The target is an esterase from Sulfolobaceae.

Target sequence: MQNLEYVFEDVVRIYDTDAQGIAHYAAYYRFFTNTIEKFFNEKVGIPYPNVNEELWFVMVESHAVYHKPVKLGDRLTVLLSVKLLSKKVIRFDLKILNKGDLTTEGYLIQVAINPKIWKSVEIPKEILDKLSLT

Starting nanobody, numbered sequentially like the target: EVQLVESGGGLVQPGGSLRLSCTTSTSISSFDLMGWYRQAPGKQRELVASITTSGNTVYADSMKGRFTISRDNARNTVFLEMNNLTTEDTAVYYCNALNFFDTSGLDNYWGQGTQVTVSS

Predicted structure:
């Protein structure tokens, strides 16, 4: 069973929507990313995605399935779970509920990179401990 | 079959308090997320509070500071402590439980609801 790490409430804003007030597909990545940012900042206590000058998390794959549209002003519950795929690679799984109904699900896969040399690195143990991924 | 049973609703005066309970037919530890939603007449259902198996909570902004969600694994029960109630809190309150899956979908379960009425 995958462990649910974080739950966040977001709101569909005018800049997320098209002319009919329906969230554009790109807006869902704002909901995903905003939830991950809040998780890191508020629960883990480290910056994201640029953790420091020697560690960035860089997206290498993303996926989303849209079951139901969301509209301007909807209050969304975003569910986040996190797991290691390797010592260098994290997977974030996200689901979006609107009024308790599943509307969207997706994942982001990110690699730990040292930006000074632009090479993948192992996630430092202290970071894994803060993420509870040990 | 998973069943969720709410209790603790009723009539209360403004400024009063209530404690809602949701008891499950299975262990609450088997659910990734449990929570409370409410629906007032003529309004859409809205999140009140939710809690993960690890104890992570989220509250709707309007409930912050007044409502507290908690869990008791031994009793298979999730509680909602509601304080400083106003007439705006009058609604049917529903218990919800779900299991999160990393590949697709989720299992989503709802209780029948319990009425909370705040009136002087």
């Amino acid at each position: 069973m995958q462990n649910l790490e974080y739950v966040f409430e977001d709101v569909v804003r005018i800049y997320d929507t098209d002319a009919q007030g329906i969230a554009h597909y790109a807006a869902y990545y704002r909901f995903f990313t905003n939830t991950i940012e809040k998780f890191f900042n508020e629960k883990v206590g480290i910056p994201y995605p640029n953790v420091n000058e020697e560690l960035w998390f860089v997206m290498v794959e993303s996926h989303a399935v849209y079951h139901k549209p969301v509209k301007l002003g909807d209050r969304l519950t975003v569910l986040l779970s996190v797991k290691l795929l390797s010592k260098k690679v994290i997977r974030f799984d996200l689901k979006i509920l609107n009024k308790g109904d599943l509307t969207t699900e997706g994942y982001l896969i990110q690699v730990a990179i040292n930006p000074k040399i632009w090479k993948s690195v192992e996630i430092p143990k202290e970071i894994l401990d803060k993420l509870s991924l040990t | 079959e998973v069943q969720l049973v709410e209790s603790g609703g009723g009539l209360v005066q403004p400024g009063g308090s209530l404690r809602l309970s949701c008891t499950t037919s299975t262990s609450i530890s088997s659910f990734d997320l449990m929570g409370w939603y409410r629906q007032a007449p003529g309004k859409q259902r809205e999140l009140v509070a939710s809690i993960t198996t690890s104890g992570n909570t989220v509250y709707a902004d309007s409930m912050k500071g007044r409502f507290t969600i908690s869990r008791d694994n031994a009793r298979n029960t999730v509680f909602l402590e509601m304080n400083n109630l106003t007439t705006e809190d009058t609604a049917v309150y529903y218990c919800n439980a779900l299991n999160f899956f990393d590949t697709s979908g989720l299992d989503n379960y709802w209780g029948q609801g319990t009425q909370v009425t705040v009136s002087s």

All structures and binding effects here are computed rather than measured, and may be mistaken.

Is the mutant with methionine in place of the binder's Thr52 and tyrosine in place of Val58 a predicted downgrade from the starting design, our first reference?

Result: Yes, a large one. In the reference, these CDR2 residues rest against the target's Leu4 and Val7 (Thr52) and Val7, Phe8 and Glu9 (Val58). The mutant cannot be placed reliably. Larger side chains may crowd this strand, but neither replacement is tested alone.

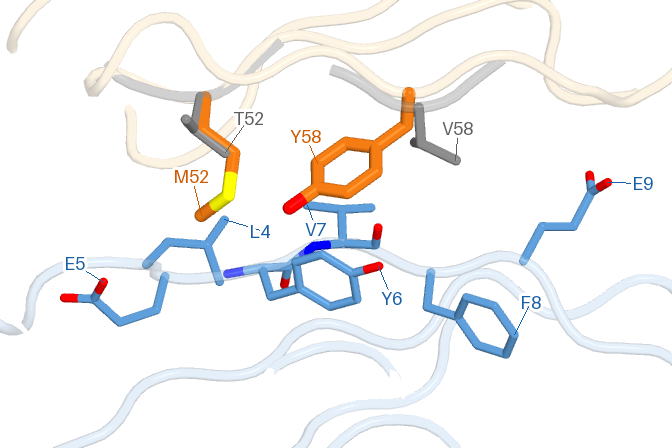
Met52 and Tyr58, overlaid on the reference pose near target Leu4 to Glu9, with old side chains gray, new ones orange and target residues blue. These views use one predicted model apiece and draw its polar contacts as dashes; some don't hold up in repeat predictions, and the text doesn't count them.

Rank threonine in place of the binder's Phe100 against the reference: which is predicted to bind more strongly?

Result: The mutant, which becomes the reference. In CDR3, Phe100 meets the target's Gln2, Leu79, Ser81, Asp93 and Lys95. Threonine keeps Leu79 and adds a backbone hydrogen bond to Lys95, while the binder's Phe101 gains target Gln2, Leu4 and Leu79. The benefit may come from this rearranged loop more than from smaller size itself.

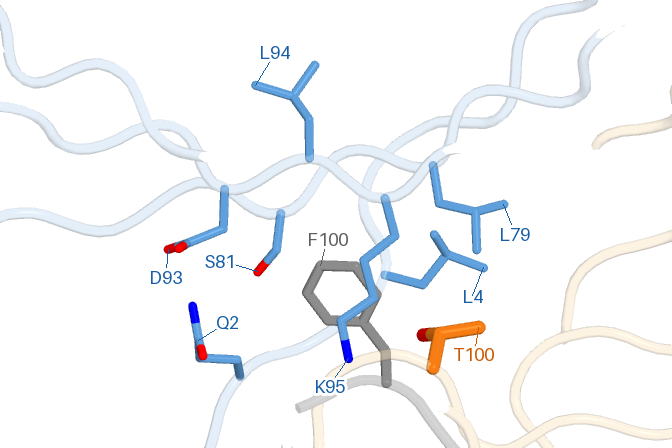
Threonine in place of Phe100, near target Leu79, Ser81 and Lys95.

Does isoleucine in place of the binder's Asp32 improve or worsen predicted binding?

Result: It worsens it greatly, leaving no dependable pose. Asp32, in CDR1, lies against the target's Leu4. A hydrophobic side chain might seem a better partner for leucine, so this contact does not explain the loss.

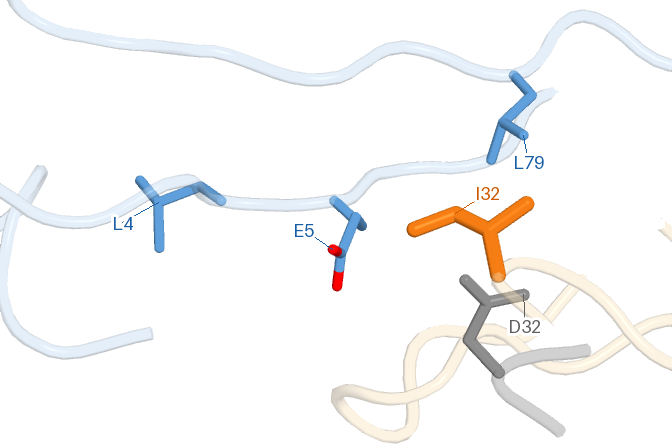
Isoleucine in place of Asp32, near target Leu4, Glu5 and Leu79.

A quick check on isoleucine in place of the binder's Phe101: predicted gain, loss or wash?

Result: A wash, so the reference stays. The ring spreads across the target's Gln2, Leu4, Leu79 to Ser81 and Asp93 to Lys95, whereas isoleucine only grazes Lys95. The binder's Thr100 and Thr103 also lose backbone bonds to that lysine. Closer CDR2 contact with target Val7 and Phe8 may compensate.

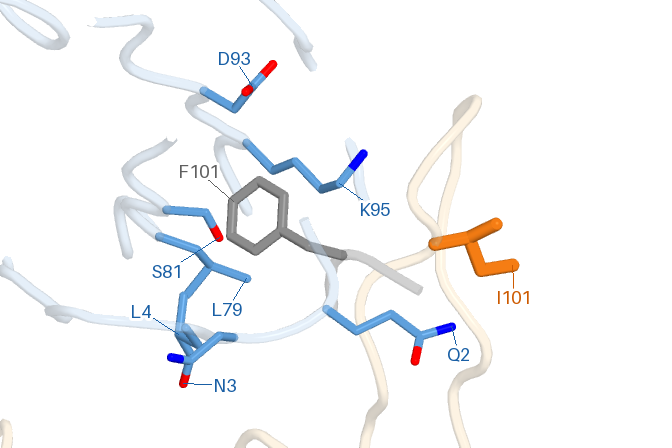
Isoleucine in place of Phe101, near target Gln2, Leu4, Leu79 and Lys95.

Should valine in place of the binder's Asp32, threonine in place of Phe101 and tyrosine in place of Asn108 count as a predicted downgrade?

Result: Yes, a steep one, with no trustworthy pose. The mutant removes both the broad Phe101 contact and the asparagine that hydrogen-bonds to the backbone of target Gly100. Losing Asp32 could be enough, given the earlier isoleucine, but the effects cannot be separated.

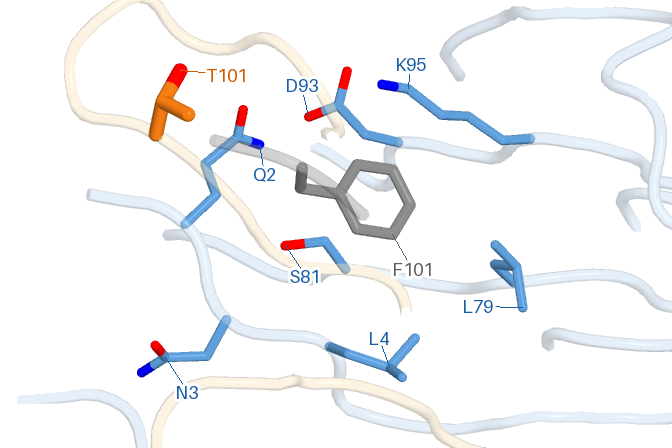
Threonine in place of Phe101, overlaid on the reference pose near target Leu4, Leu79 and Lys95.

Which is expected to bind more strongly, the reference or the mutant with leucine in place of the binder's Gly105?

Result: The reference, by far. Gly105, in CDR3, makes backbone hydrogen bonds with the target's Lys95 and Glu105. Leucine holds no lasting contact, and the binder's Leu106 leaves target Leu97. Lacking a side chain, glycine probably permits a close approach or backbone shape that leucine cannot.

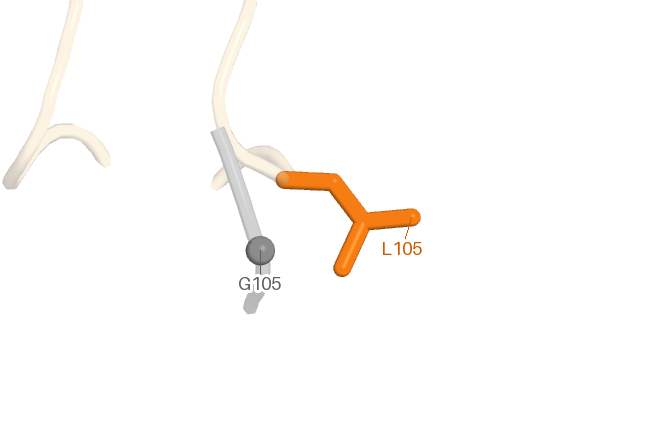
Leucine in place of Gly105, with the old binder overlaid on the new pose and no target residue near enough to draw.

Is binding predicted to improve or worsen with aspartate in place of the binder's Thr52, valine in place of Asn56 and isoleucine in place of Val58?

Result: It worsens sharply, and the pose is uncertain. In the reference, Thr52 brushes the target's Leu4 and Val7, Asn56 brushes Val7, and Val58 rests on it. A charge beside these hydrophobic residues may be costly, though any of the replacements could contribute.

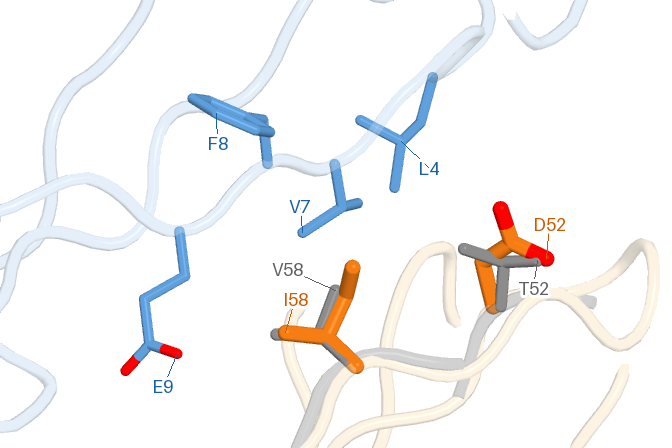
Asp52 and Ile58, overlaid on the reference pose near target Leu4, Val7 and Phe8.

Phenylalanine in place of the binder's Leu98, with leucine in place of Gly105: predicted gain, loss or wash?

Result: A heavy loss, with no settled pose. Leu98, in CDR3, only skims the target's Leu97, while Gly105 supplies the backbone bonds. Leu105 alone already gives a large predicted loss, so little can be learned about the phenylalanine.

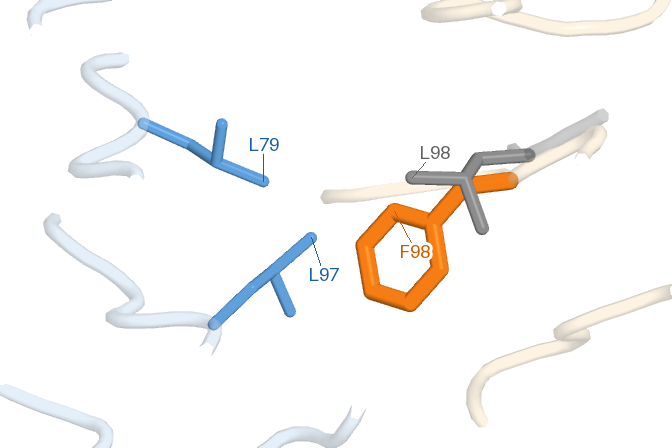
Phenylalanine in place of Leu98, near target Leu79 and Leu97.

Is the mutant with isoleucine in place of both Thr52 and Asn56 of the binder, and tryptophan in place of Thr100, a predicted downgrade?

Result: No, an upgrade, and the new reference. Where threonine and asparagine made glancing contact, Ile52 covers the target's Leu4 to Val7, and Ile56 meets Tyr6 and Lys43. Trp100 gives up threonine's backbone bond but spans target Leu4, Leu79, Ser81 and Asp93 to Lys95. The binder's Leu33 shifts onto target Leu79, and Leu98 settles against Leu79 and Leu97. Burying more nonpolar surface plausibly helps, though no single replacement can take the credit.

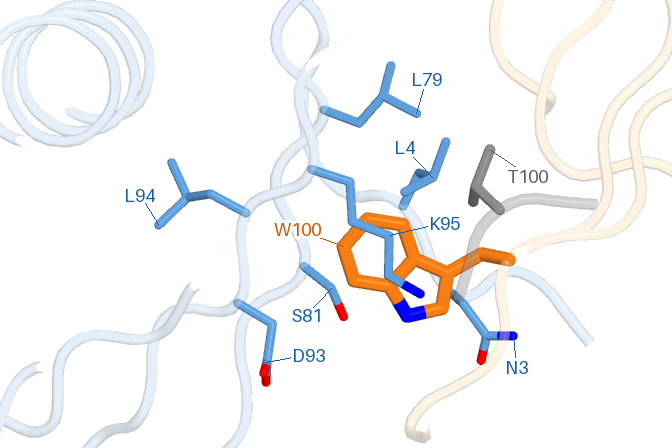
Tryptophan in place of Thr100, near target Leu4, Leu79, Ser81 and Lys95.

Rank isoleucine in place of the binder's Leu33, with glycine in place of Asp102, against the reference: which has stronger predicted binding?

Result: The reference, by a wide margin. Position 33, in CDR1, trades the target's Leu79 for Leu4 and Val7. Asp102 has no steady contact, and glycine merely grazes target Gln2 and Lys95. The binder's Phe101 and Ser104 lose hydrogen bonds to target Lys95 and Glu105 respectively, suggesting that one or both replacements unsettle CDR3.

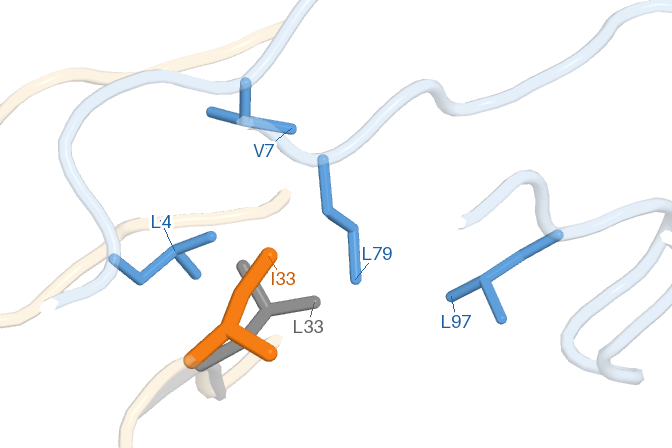
Isoleucine in place of Leu33, near target Leu4, Val7 and Leu79.

Do isoleucine in place of the binder's Leu98 and leucine in place of Phe101 improve or worsen modelled binding?

Result: They improve it, and this mutant becomes the reference. Ile98 keeps the target's Leu97 but lets go of Leu79. Leu101 preserves the backbone bond to target Lys95, which needs no aromatic ring. The contacts offer no clear reason for the gain.

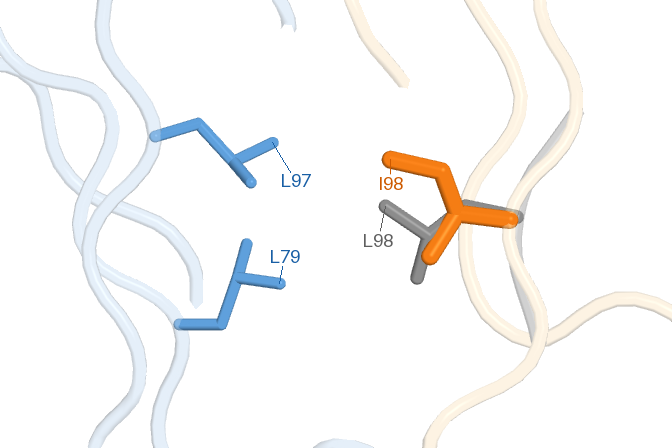
Isoleucine in place of Leu98, near target Leu79 and Leu97.

What is the prediction for phenylalanine in place of the binder's Trp100: gain, loss or wash?

Result: A wash, and tryptophan stays. The smaller ring retains the target's Leu4, Leu79, Ser81, Asp93 and Lys95, losing only Leu94, while the binder's Thr103 gains a backbone bond to Lys95. With these neighbours, either ring seems to cover the patch adequately.

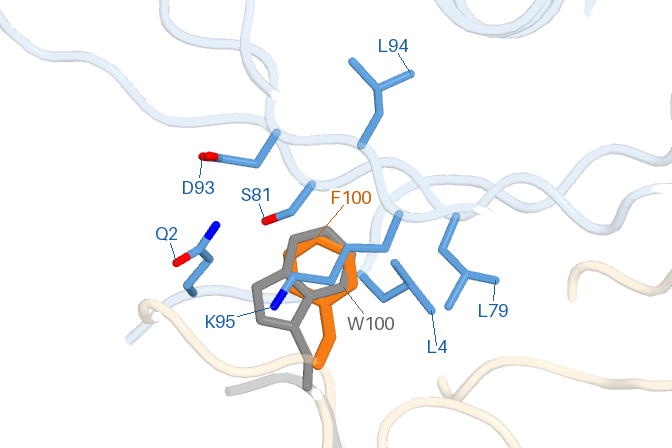
Phenylalanine in place of Trp100, near target Leu4, Leu79, Leu94 and Lys95.

Should histidine in place of the binder's Gly105 be considered a predicted downgrade?

Result: Yes, a severe one. Glycine's backbone bonds to the target's Lys95 and Glu105 give way to a faint touch on Lys95, and the binder's Leu101 loses its bond too. As with leucine, a side chain here appears to disrupt the backbone pairing.

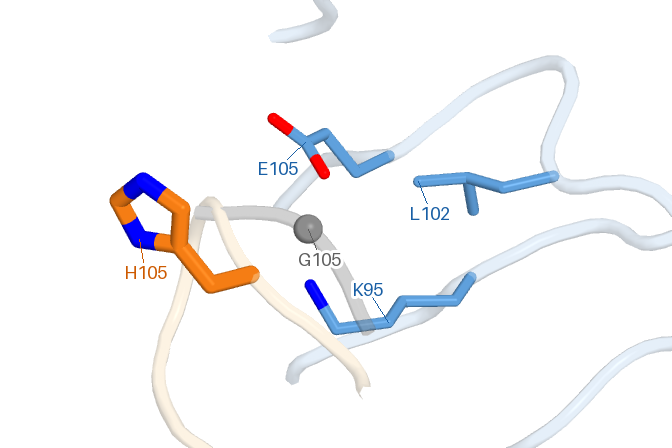
Histidine in place of Gly105, near target Lys95, Leu102 and Glu105.

With phenylalanine in place of the binder's Asp32 and aspartate in place of Asn108, is the mutant or the reference predicted to bind more strongly?

Result: The reference, by a long way, and the mutant has no credible pose. Asp32 touches the target's Leu4, and Asn108 bonds to the backbone of target Gly100. Aspartate cannot donate a hydrogen bond as asparagine can, which may matter, but losing Asp32 is again a suspect.

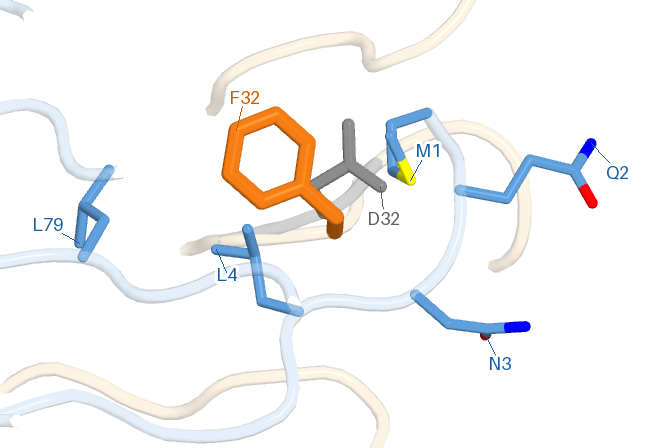
Phenylalanine in place of Asp32, overlaid on the reference pose near target Gln2, Leu4 and Leu79.

Would glutamine in place of the binder's Val58 and tyrosine in place of Gly105 improve or worsen predicted binding?

Result: They worsen it greatly. Gln58 keeps the target's Val7 and Phe8 and adds a bond to the Val7 backbone, but leaves Glu9. Tyr105 forfeits glycine's backbone bonds, and the binder's Leu101 loses its bond to target Lys95. The resemblance to the histidine mutant points to position 105.

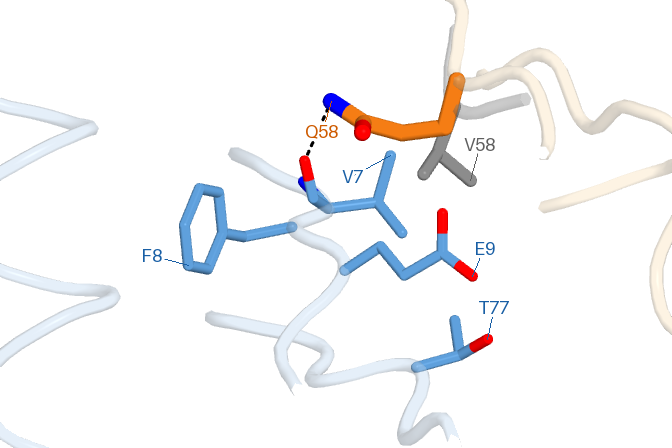
Glutamine in place of Val58, near target Val7, Phe8 and Glu9.

Asparagine in place of the binder's Ile56, with valine in place of Ile98: expected gain, loss or wash?

Result: A wash, so the reference stands. Asn56 keeps the target's Tyr6, leaves Lys43 and bonds to the Val7 backbone, while the binder's Ser54 picks up a hydrogen bond to Lys43. The shorter Val98 loses target Leu97. The new polar contacts may offset the lost packing.

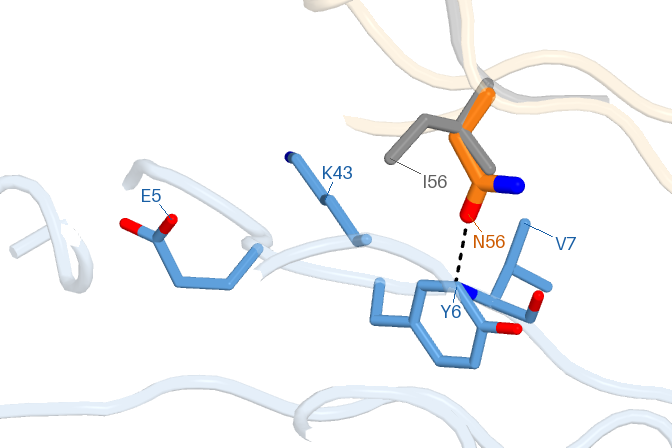
Asparagine in place of Ile56, near target Tyr6, Val7 and Lys43.

Is arginine in place of the binder's Asp32, with tyrosine in place of both Trp100 and Leu106, a predicted downgrade?

Result: Yes, a large one, with no reliable pose. The mutant reverses a charge beside the target's Leu4, alters the ring over Leu79 and enlarges the residue touching target Lys95 and Leu102. Every mutant lacking Asp32 fares similarly, so the tyrosines cannot be judged.

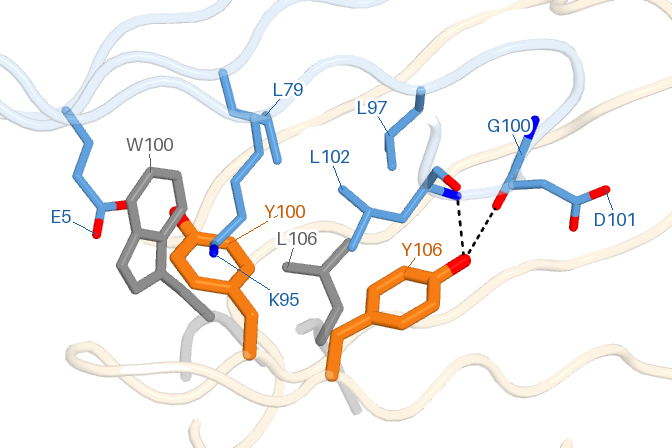
Tyrosine in place of Trp100 and Leu106, near target Leu79, Lys95, Leu97 and Leu102.

The best design overall carries the replacements Ile52, Ile56, Ile98, Trp100 and Leu101. It is predicted to bind far better than the start, with a confidently modelled interface.

Final sequence: EVQLVESGGGLVQPGGSLRLSCTTSTSISSFDLMGWYRQAPGKQRELVASIITSGITVYADSMKGRFTISRDNARNTVFLEMNNLTTEDTAVYYCNAINWLDTSGLDNYWGQGTQVTVSS

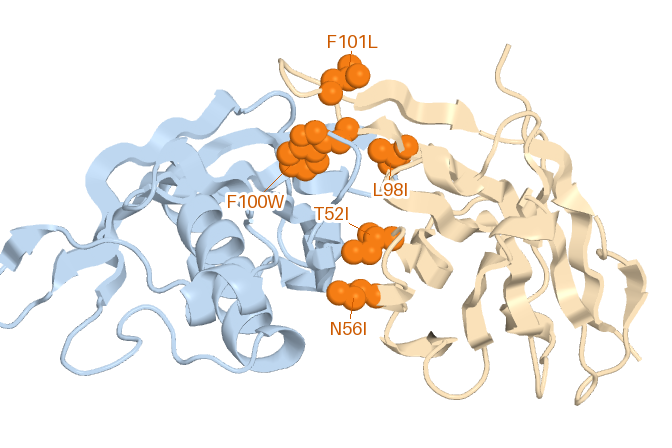
The whole final complex, with the target pale blue, the binder pale orange and side chains that differ from the start as orange spheres.

The predictions favor a binder that combines nonpolar packing with backbone hydrogen bonds. In CDR2, Ile52 and Val58 suit the target stretch from Leu4 to Glu9, while position 56 can be isoleucine or, at least alongside Val98, asparagine. In CDR3, they favor tryptophan or phenylalanine at 100 over the target's Leu4, Leu79 and Lys95, given the final neighbours, and the aliphatic pair Ile98 and Leu101. Binder residues 101 and 105 supply backbone bonds to target Lys95, and 105 also to Glu105. The framework adds Tyr37 and Trp110 against target Gly100 and an Arg45 salt bridge to target Asp101, none of them varied.

The predictions argue most clearly against adding a bulky side chain at the binder's Gly105 or replacing Asp32, although the aspartate's role is unexplained. Methionine or aspartate at 52, and replacements of Leu33, Val58, Asp102, Leu106 or Asn108, also deserve caution, but their predicted losses all come in combination with other changes.